The target was an EthD domain-containing protein from the fungal group leotiomyceta, and the sequence used may represent a single domain of it.

Target sequence: MATLLTLLYPIPAAGAATFDVDYYLNKHIPLARDAWSKYGLTKWSVVKLSPDTGYALQTIMFWDSPQSLGKAMQEAGAEVMGDLKNFSTEKPVVIQGVIAAGNMD

The site comprised a largely helical stretch from Met73 to Lys85, the following loop from Ser88 to Pro92, and neighbouring residues. The binder was an antibody Fv. Its heavy- and light-chain residues are prefixed H: and L:, target residues have no prefix, and numbering is sequential along each chain. All structures and binding outcomes were computational estimates, and none was measured.

Starting design: VH: EVQLVESGGGLVQPDGSLRLSCAVSGYSSISGVYMNWIRQTPGKGLEWVASVDARDITFYNPSVKGRITISRDGSKNTFYLQMNSLRAEDTAVYYCAKLTYFGVEPALDVWGQGTLVTVSS VL: DIQLTQSPSSLSASVGDRVTITCRASKSVKDKWGNDLNWYQQKPGRAPKLLIYAASNLQSGVPSRFSGSGSGTDFTLTISSLQPEDFATYYCQQDLELPYTFGQGTKVEIK

Backbone model:
Amino acid sequence: MATLLTLLYPIPAAGAATFDVDYYLNKHIPLARDAWSKYGLTKWSVVKLSPDTGYALQTIMFWDSPQSLGKAMQEAGAEVMGDLKNFSTEKPVVIQGVIAAGNMD
Amino acid sequence: EVQLVESGGGLVQPDGSLRLSCAVSGYSSISGVYMNWIRQTPGKGLEWVASVDARDITFYNPSVKGRITISRDGSKNTFYLQMNSLRAEDTAVYYCAKLTYFGVEPALDVWGQGTLVTVSS
Amino acid sequence: DIQLTQSPSSLSASVGDRVTITCRASKSVKDKWGNDLNWYQQKPGRAPKLLIYAASNLQSGVPSRFSGSGSGTDFTLTISSLQPEDFATYYCQQDLELPYTFGQGTKVEIK
Repeated sequence: MATLLTLLYPIPAAGAATFDVDYYLNKHIPLARDAWSKYGLTKWSVVKLSPDTGYALQTIMFWDSPQSLGKAMQEAGAEVMGDLKNFSTEKPVVIQGVIAAGNMD
Repeated sequence: EVQLVESGGGLVQPDGSLRLSCAVSGYSSISGVYMNWIRQTPGKGLEWVASVDARDITFYNPSVKGRITISRDGSKNTFYLQMNSLRAEDTAVYYCAKLTYFGVEPALDVWGQGTLVTVSS
Repeated sequence: DIQLTQSPSSLSASVGDRVTITCRASKSVKDKWGNDLNWYQQKPGRAPKLLIYAASNLQSGVPSRFSGSGSGTDFTLTISSLQPEDFATYYCQQDLELPYTFGQGTKVEIK
């Protein structure tokens, strides 16, 4: 069963440092891809969100199964998750779920 | 299920050397694992000794500075703690403990059962 | 280094009692995302077992009678109704900065 990992990065508070988009796209995403490519990560997207959502950026990662995601997190998650503080001042929301319906080809 | 098994403890003379092993089972690879060594004595309790991250960057407690080396061998799914110039205060049970992220929150969630190192006087 | 001081060092309690253990840090263990304080249980001859991470989050498989609270420098582990398997030593631990440090432990004994 395909599984989705979603990260939502809040808009920084007024006066706080901004989200480092260049680091995210050029350092963090390659890091995550390299760390997790062998664990069943099938596709991913980075979405710039409308400011009225309260979030600046959303990353969606698709996995073959919840077991594949679990293995990736257990065996190789420390490097990826430990890197989040290098580009975001706000605590991201990290949520996952099994896809119940869709047409993602 | 992941398991950590320490080995290599024993009785050693002062200024001696000993290599501890932490064998990992239940994973296909340890290349992404952040591993820690924690030691425990009745007098000092639990003390962090060393860490190695997924990029093989190593960190050491100042109390063991220059005497201890942490490493990994991915072909054997094993981490090592090389201890040199051993002293009486190094007498302890040594645990390996894996750092895991729960969302964005790290913690030491998987521990081995420990191996005893005794430095004779 | 961040020193963690637990109170009490030991206590005697009966099955069914509410037990409260405190941990005080020598400086705040709160970073930009939360409190970097964990709680472990250790039984004699066994390795520590993770109970609570990030001050208040219950580890999977840990009974709901365990809870954690606090922020900054002052933290509490609570056992709402002590069970026979809860007689053990409890440790707090900070992972804000290296060296990681542990409290001296609180031994919970049968009254």

In the starting model, H:Tyr27, H:Ser28 and H:Ser29 of CDR-H1 gathered around Gln74 and Glu75. In CDR-H3, H:Tyr101 lay against Ala78, Met81 and Gly82, while H:Glu105 paired with Lys91. From CDR-L1, L:Asp31 paired with Lys85 and L:Trp33 covered the adjoining loop. Each mutant was compared with the parent sequence, meaning the best design up to that point.

Versus the starting design, the mutant carrying L:Gln59 to His was predicted to bind better, and it became the parent sequence. Neither side chain at this CDR-L2 position made steady contact with the target. Elsewhere, H:Arg55 gained a salt bridge to Glu79 and H:Ser29 lost a hydrogen bond to Lys38. The new charge pair may have helped, but any influence of the histidine was presumably indirect.

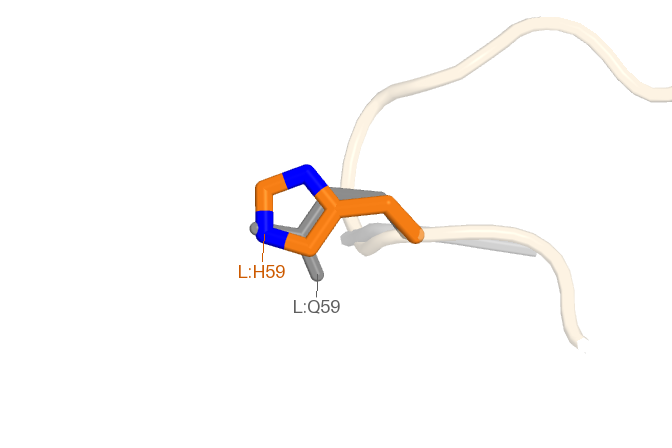
L:Gln59 to His, with the old side chain gray and the new one orange; target residues are blue in these close-ups, but none is near enough to appear here. Each close-up shows one of several predicted models, with close polar atoms joined by dashes; a bond that most other predictions lack is treated as absent in the text.

Following H:Tyr34 to His, H:Phe102 to Leu, L:His59 back to Gln and L:Leu96 to Asp, predicted binding was essentially unaltered, and the parent sequence was kept. H:34 only grazed Ala78 with either ring, and the other three positions had no lasting target contact. Hydrogen bonds from H:Ser31 to Lys38 and between the backbones of H:Val33 and Glu75 disappeared. The contacts did not explain why reverting L:His59 carried no net cost here.

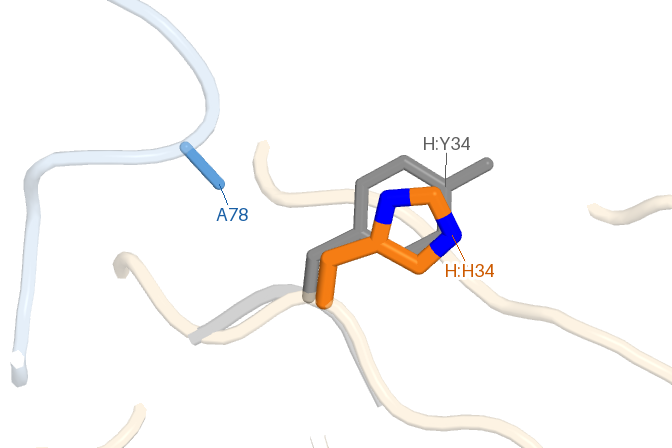
H:Tyr34 to His, shown with target Ala78.

Relative to the parent sequence, combining H:Tyr27 to Leu, H:Ala54 to Ile, H:Gly103 to Ser and H:Asp109 to Gln made the predicted interaction far weaker. The mutant could not be placed reliably on the target. H:Tyr27 had rested on Gln74 and Glu75, and H:Ala54 on Glu79, whereas H:Gly103 had only brushed Met81 and H:Asp109 had no steady contact. Losing the flat aromatic ring or crowding the alanine site could each have been responsible.

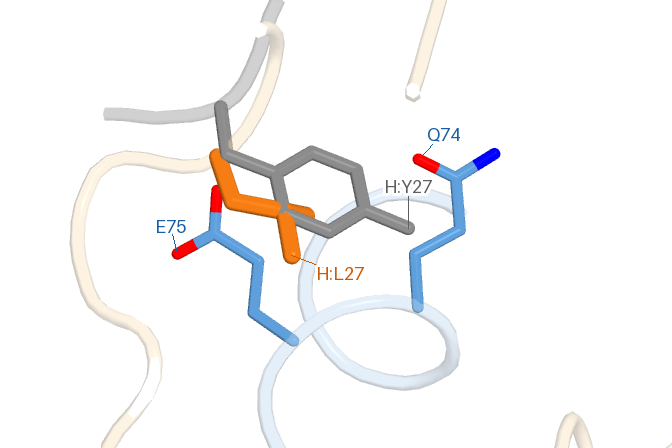
H:Tyr27 to Leu, shown with target Gln74 and Glu75.

A mutant with H:Gly32 to Lys and L:Asp95 to Asn was built from the same parent sequence. It was predicted to be neither a stronger nor a weaker binder, and was not retained. In CDR-H1, the glycine had scarcely reached Glu75 and Ala76, whereas the lysine packed against Ala76 and formed a salt bridge with Glu79. L:95, in CDR-L3, stayed clear of the target. An added charge pair thus did not guarantee a gain, perhaps because exposed charges are already well solvated by water.

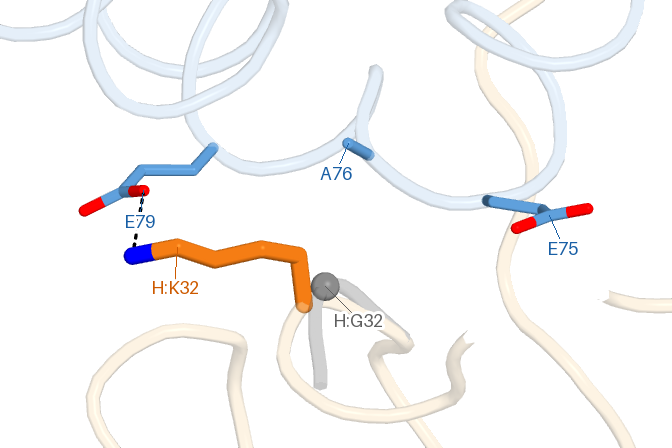
H:Gly32 to Lys, shown with target Glu75, Ala76 and Glu79.

The single mutation H:Glu105 to Asp probably impaired binding severely, according to the prediction. The glutamate had formed a salt bridge with Lys91, and the mutant yielded no dependable complex. Aspartate keeps the charge but is one methylene shorter, which suggested that reach mattered at this position.

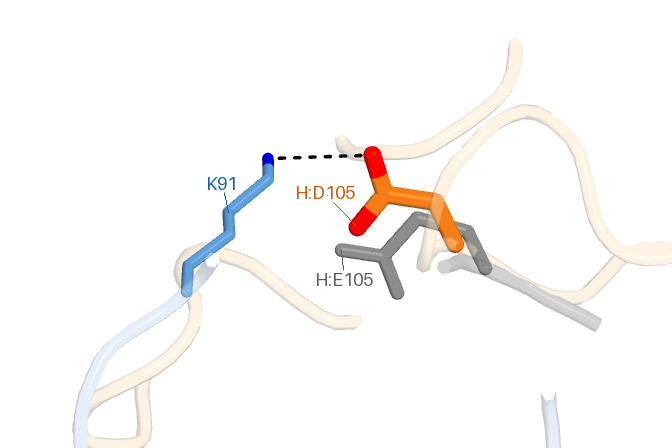
H:Glu105 to Asp, shown with target Lys91.

Per the model, binding after H:Ser31 to Gln, H:Gly32 to Leu, H:Ala54 to Asn and H:Asp109 to His moved sharply downward, and the binding mode became uncertain. The set removed the serine that had hydrogen-bonded to Lys38 and enlarged both H:32, beside Ala76, and H:54, against Glu79. Lysine had been accommodated at H:32, so size alone was an unlikely problem there. H:Ala54 and the non-contacting H:Asp109 had now been replaced together in two poor mutants, and their effects could not be separated.

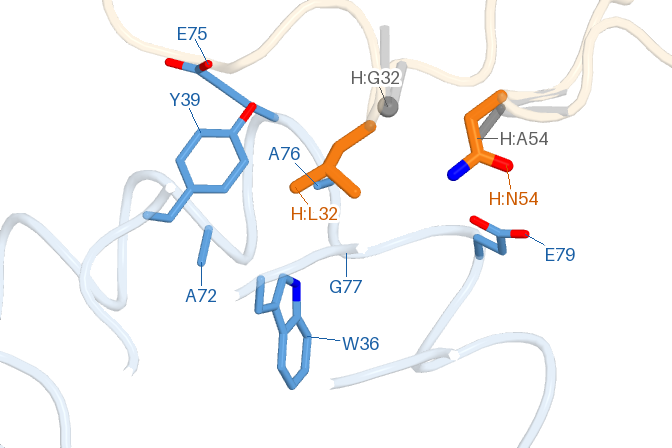
H:Gly32 to Leu and H:Ala54 to Asn, overlaid on the parent's pose, with target residues including Glu75, Ala76 and Glu79.

Versus the parent sequence, the mutant with H:Ser31 to Lys and H:Gly32 to Lys was predicted to bind better, and both mutations were carried forward. H:Lys31 gave up the serine's hydrogen bond to Lys38 and found no steady partner, and the backbone bond between H:Val33 and Glu75 was lost. H:Lys32, however, packed on Ala76 and now formed salt bridges with both Asp34 and Glu79. Bridging two carboxylates plausibly suited this acidic patch, although neither lysine was tested alone.

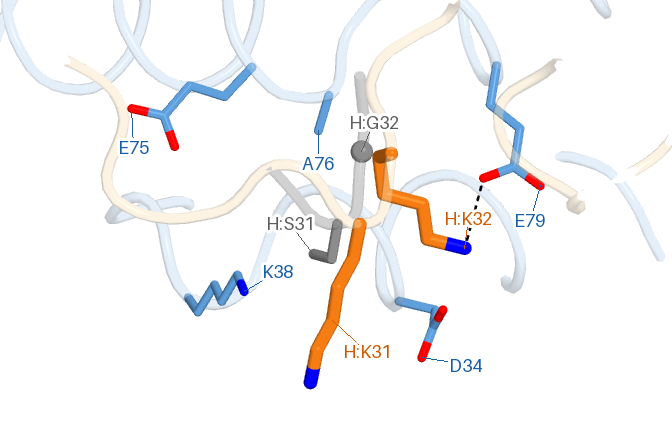
H:Ser31 to Lys and H:Gly32 to Lys, shown with target Asp34, Lys38, Glu75, Ala76 and Glu79.

Following H:Gly26 to Phe and H:Tyr27 to Asn in this new parent sequence, predicted binding was greatly reduced, with no trustworthy pose. The tyrosine had hydrogen-bonded to Gln74 and packed against Gln74 and Glu75. Asparagine can form hydrogen bonds but lacks the ring's length and surface. Phenylalanine may also have strained the loop where glycine had only skimmed Glu75.

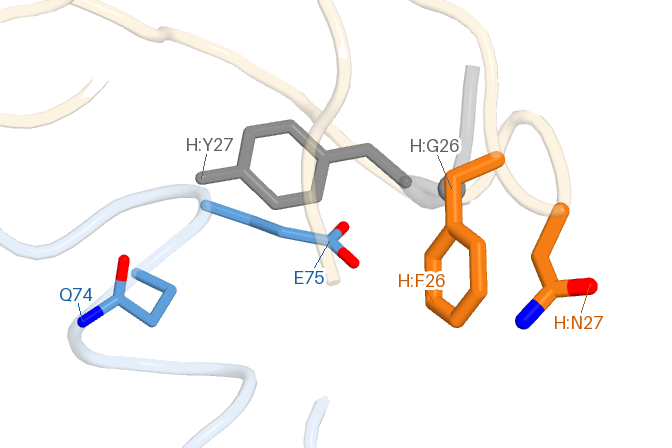
H:Gly26 to Phe and H:Tyr27 to Asn, overlaid on the parent's pose, with target Gln74 and Glu75.

Relative to the parent sequence, H:Tyr27 to Glu, H:Ser28 to Tyr, H:Ser29 to His and H:Tyr101 to Trp together made the modelled interaction much weaker and left its geometry unresolved. Both serines had bound Glu75 through their backbones, and H:Ser28 also through its hydroxyl. The mutations put bulk there and a negative charge beside Glu75, while enlarging the ring that lay on Ala78, Met81 and Gly82. Any of these could have disturbed the fit.

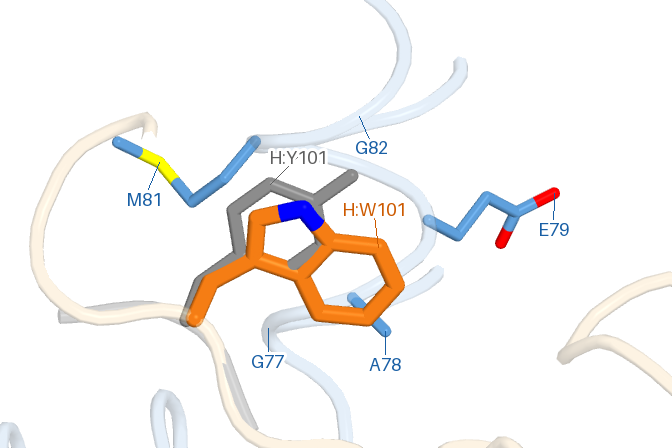
H:Tyr101 to Trp, overlaid on the parent's pose, with target residues Gly77, Ala78, Glu79, Met81 and Gly82.

Another mutant of the same parent sequence carried H:Tyr27 to His, H:Ser28 to Tyr, H:Ser29 to Tyr and H:Thr100 to Asn. It was predicted to be by far the weaker binder and could not be docked with confidence. H:Tyr101 was intact and H:Thr100 had made only slight contact with Gln74, so disruption of the CDR-H1 contacts with Gln74 and Glu75 seemed the likeliest cause.

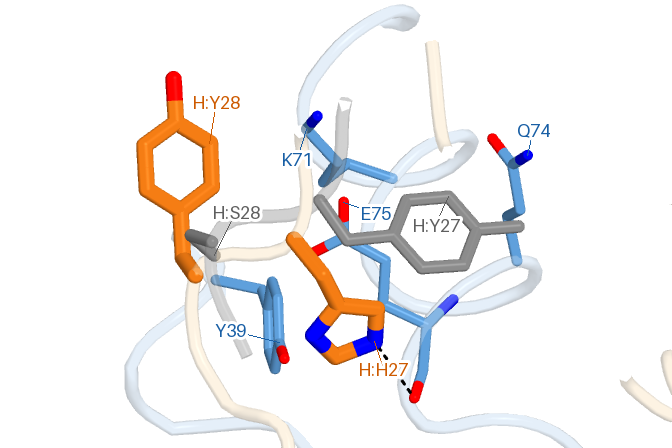
H:Tyr27 to His and H:Ser28 to Tyr, shown with target Tyr39, Lys71, Gln74 and Glu75.

H:Glu105 to Asp, introduced this time into the parent sequence bearing the two new lysines, probably impaired binding, though the predicted loss was smaller than before. A pose was retained, in which the aspartate only just reached Lys91 and the salt bridge was gone. Recovery of the backbone bond between H:Val33 and Glu75 did not compensate. This supported the inference that the longer acid was needed.

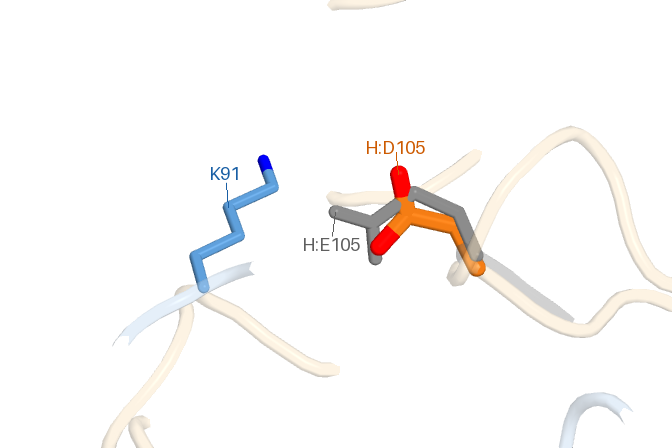
H:Glu105 to Asp in the later parent sequence, shown with target Lys91.

Per the model, binding after H:Phe59 to Tyr, H:Leu108 to Ile, L:Asp36 to Gln and L:Asp95 to Asn moved upward, and this mutant became the parent sequence. L:36, in CDR-L1, remained in marginal contact with Lys85, and the other three positions had no steady target contact before or after. H:Arg55 lost its packing against Glu79. The contacts did not account for the gain, which could not be assigned to any one mutation.

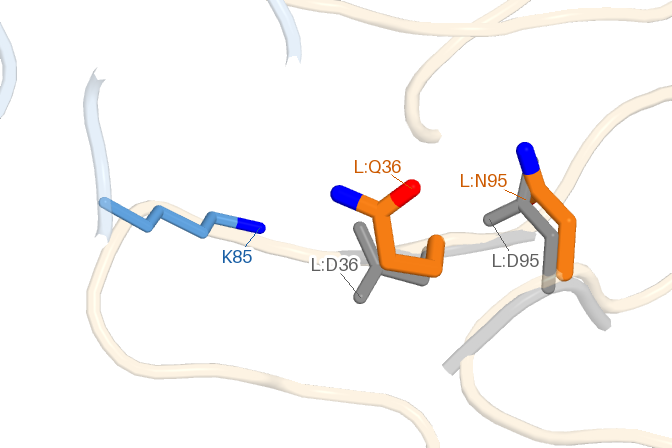
L:Asp36 to Gln and L:Asp95 to Asn, shown with target Lys85.

Versus that parent sequence, the mutant with H:Tyr101 to Ile and L:Asp31 to Asn was predicted to bind far worse, and no reliable complex emerged. A branched side chain replaced the ring lying on Ala78, Met81 and Gly82, and a neutral amide replaced the salt-bridge partner of Lys85. Small helix residues leave a shallow surface suited to a flat ring, but the lost charge could equally have explained the result.

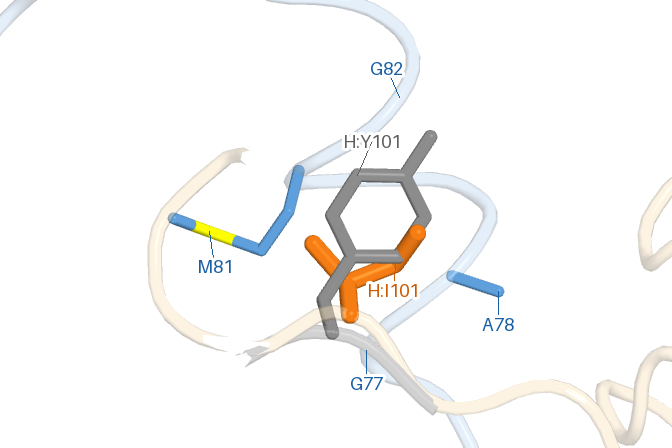
H:Tyr101 to Ile, overlaid on the parent's pose, with target Gly77, Ala78, Met81 and Gly82.

Following H:Tyr27 to Arg, H:Ser28 to Gly, H:Ser29 to Leu and H:Tyr101 to Met, computed binding was again greatly reduced and the pose was indeterminate. Flexible chains replaced both packing rings, and the hydroxyl of H:Ser28 was no longer available to Glu75. A positive charge at H:27, close to that glutamate, did not rescue the combination.

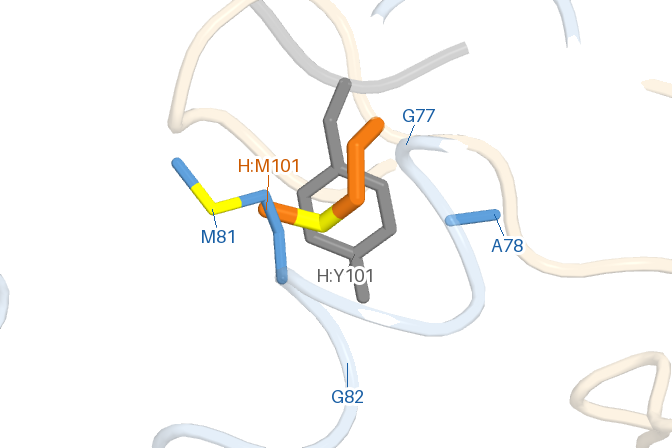
H:Tyr101 to Met, shown with target Gly77, Ala78, Met81 and Gly82.

Relative to the parent sequence, H:Ser28 to Arg, H:Tyr34 to Lys, H:Thr100 to Asn and H:Gly103 to Asp made the predicted interaction far weaker. H:Arg28 kept the backbone bond to Glu75 but lost the side-chain bond, instead packing on Lys38 and bonding to its backbone. H:Asp103 pressed against Val94, which glycine had only grazed, while H:34 and H:100 stayed peripheral. H:Lys98 lost its bond to the Gln74 backbone, and H:Val33 regained its backbone bond to Glu75. The new contacts apparently did not offset the losses, and a carboxylate against hydrophobic Val94 may have added a penalty.

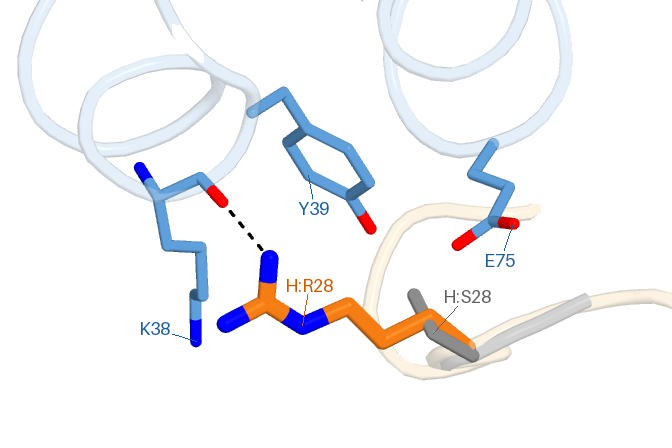
H:Ser28 to Arg, shown with target Lys38, Tyr39 and Glu75.

The best design overall therefore combined L:Gln59 to His, H:Ser31 to Lys, H:Gly32 to Lys, H:Phe59 to Tyr, H:Leu108 to Ile, L:Asp36 to Gln and L:Asp95 to Asn. It was predicted to bind far better than the starting design, with a confidently modelled interface.

Final design: VH: EVQLVESGGGLVQPDGSLRLSCAVSGYSSIKKVYMNWIRQTPGKGLEWVASVDARDITYYNPSVKGRITISRDGSKNTFYLQMNSLRAEDTAVYYCAKLTYFGVEPAIDVWGQGTLVTVSS VL: DIQLTQSPSSLSASVGDRVTITCRASKSVKDKWGNQLNWYQQKPGRAPKLLIYAASNLHSGVPSRFSGSGSGTDFTLTISSLQPEDFATYYCQQNLELPYTFGQGTKVEIK

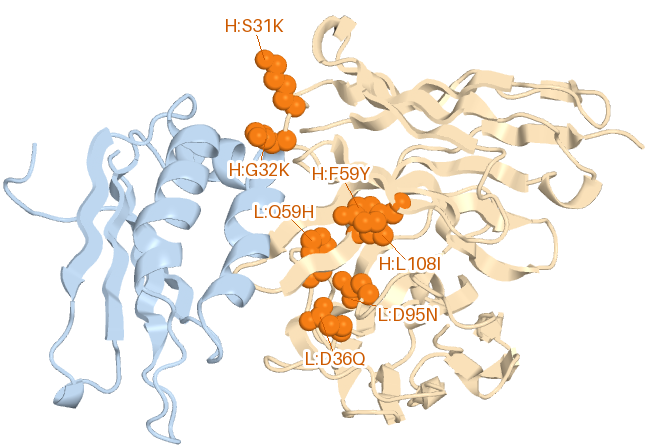
The final complex, with the target pale blue, the binder pale orange and the side chains that differ from the start as orange spheres.

The predictions favored a binder that kept its central contacts and added charge complementarity at the edge. Around Gln74 and Glu75, they favored tyrosine at H:27, small serines at H:28 and H:29, and hydrogen bonding from H:Lys98. The acidic patch was matched by H:Lys32, which reached Asp34 and Glu79 when accompanied by H:Lys31, and by H:Arg55. H:Tyr101 covered the shallow helix face, and acids at L:31 and H:105 met Lys85 and Lys91. L:Lys32, L:Trp33 and H:Val104 held the Lys85 to Pro92 region, but were never varied.

The clearest change to avoid was shortening H:Glu105, whose predicted cost was isolated twice. Every mutant that replaced H:Tyr27, H:Ser28, H:Ser29, H:Tyr101 or L:Asp31, or enlarged H:Ala54 or H:Gly103, was also strongly disfavored, although always in combination with other mutations. The predicted gains came instead from positions that had been peripheral to the interface or outside it.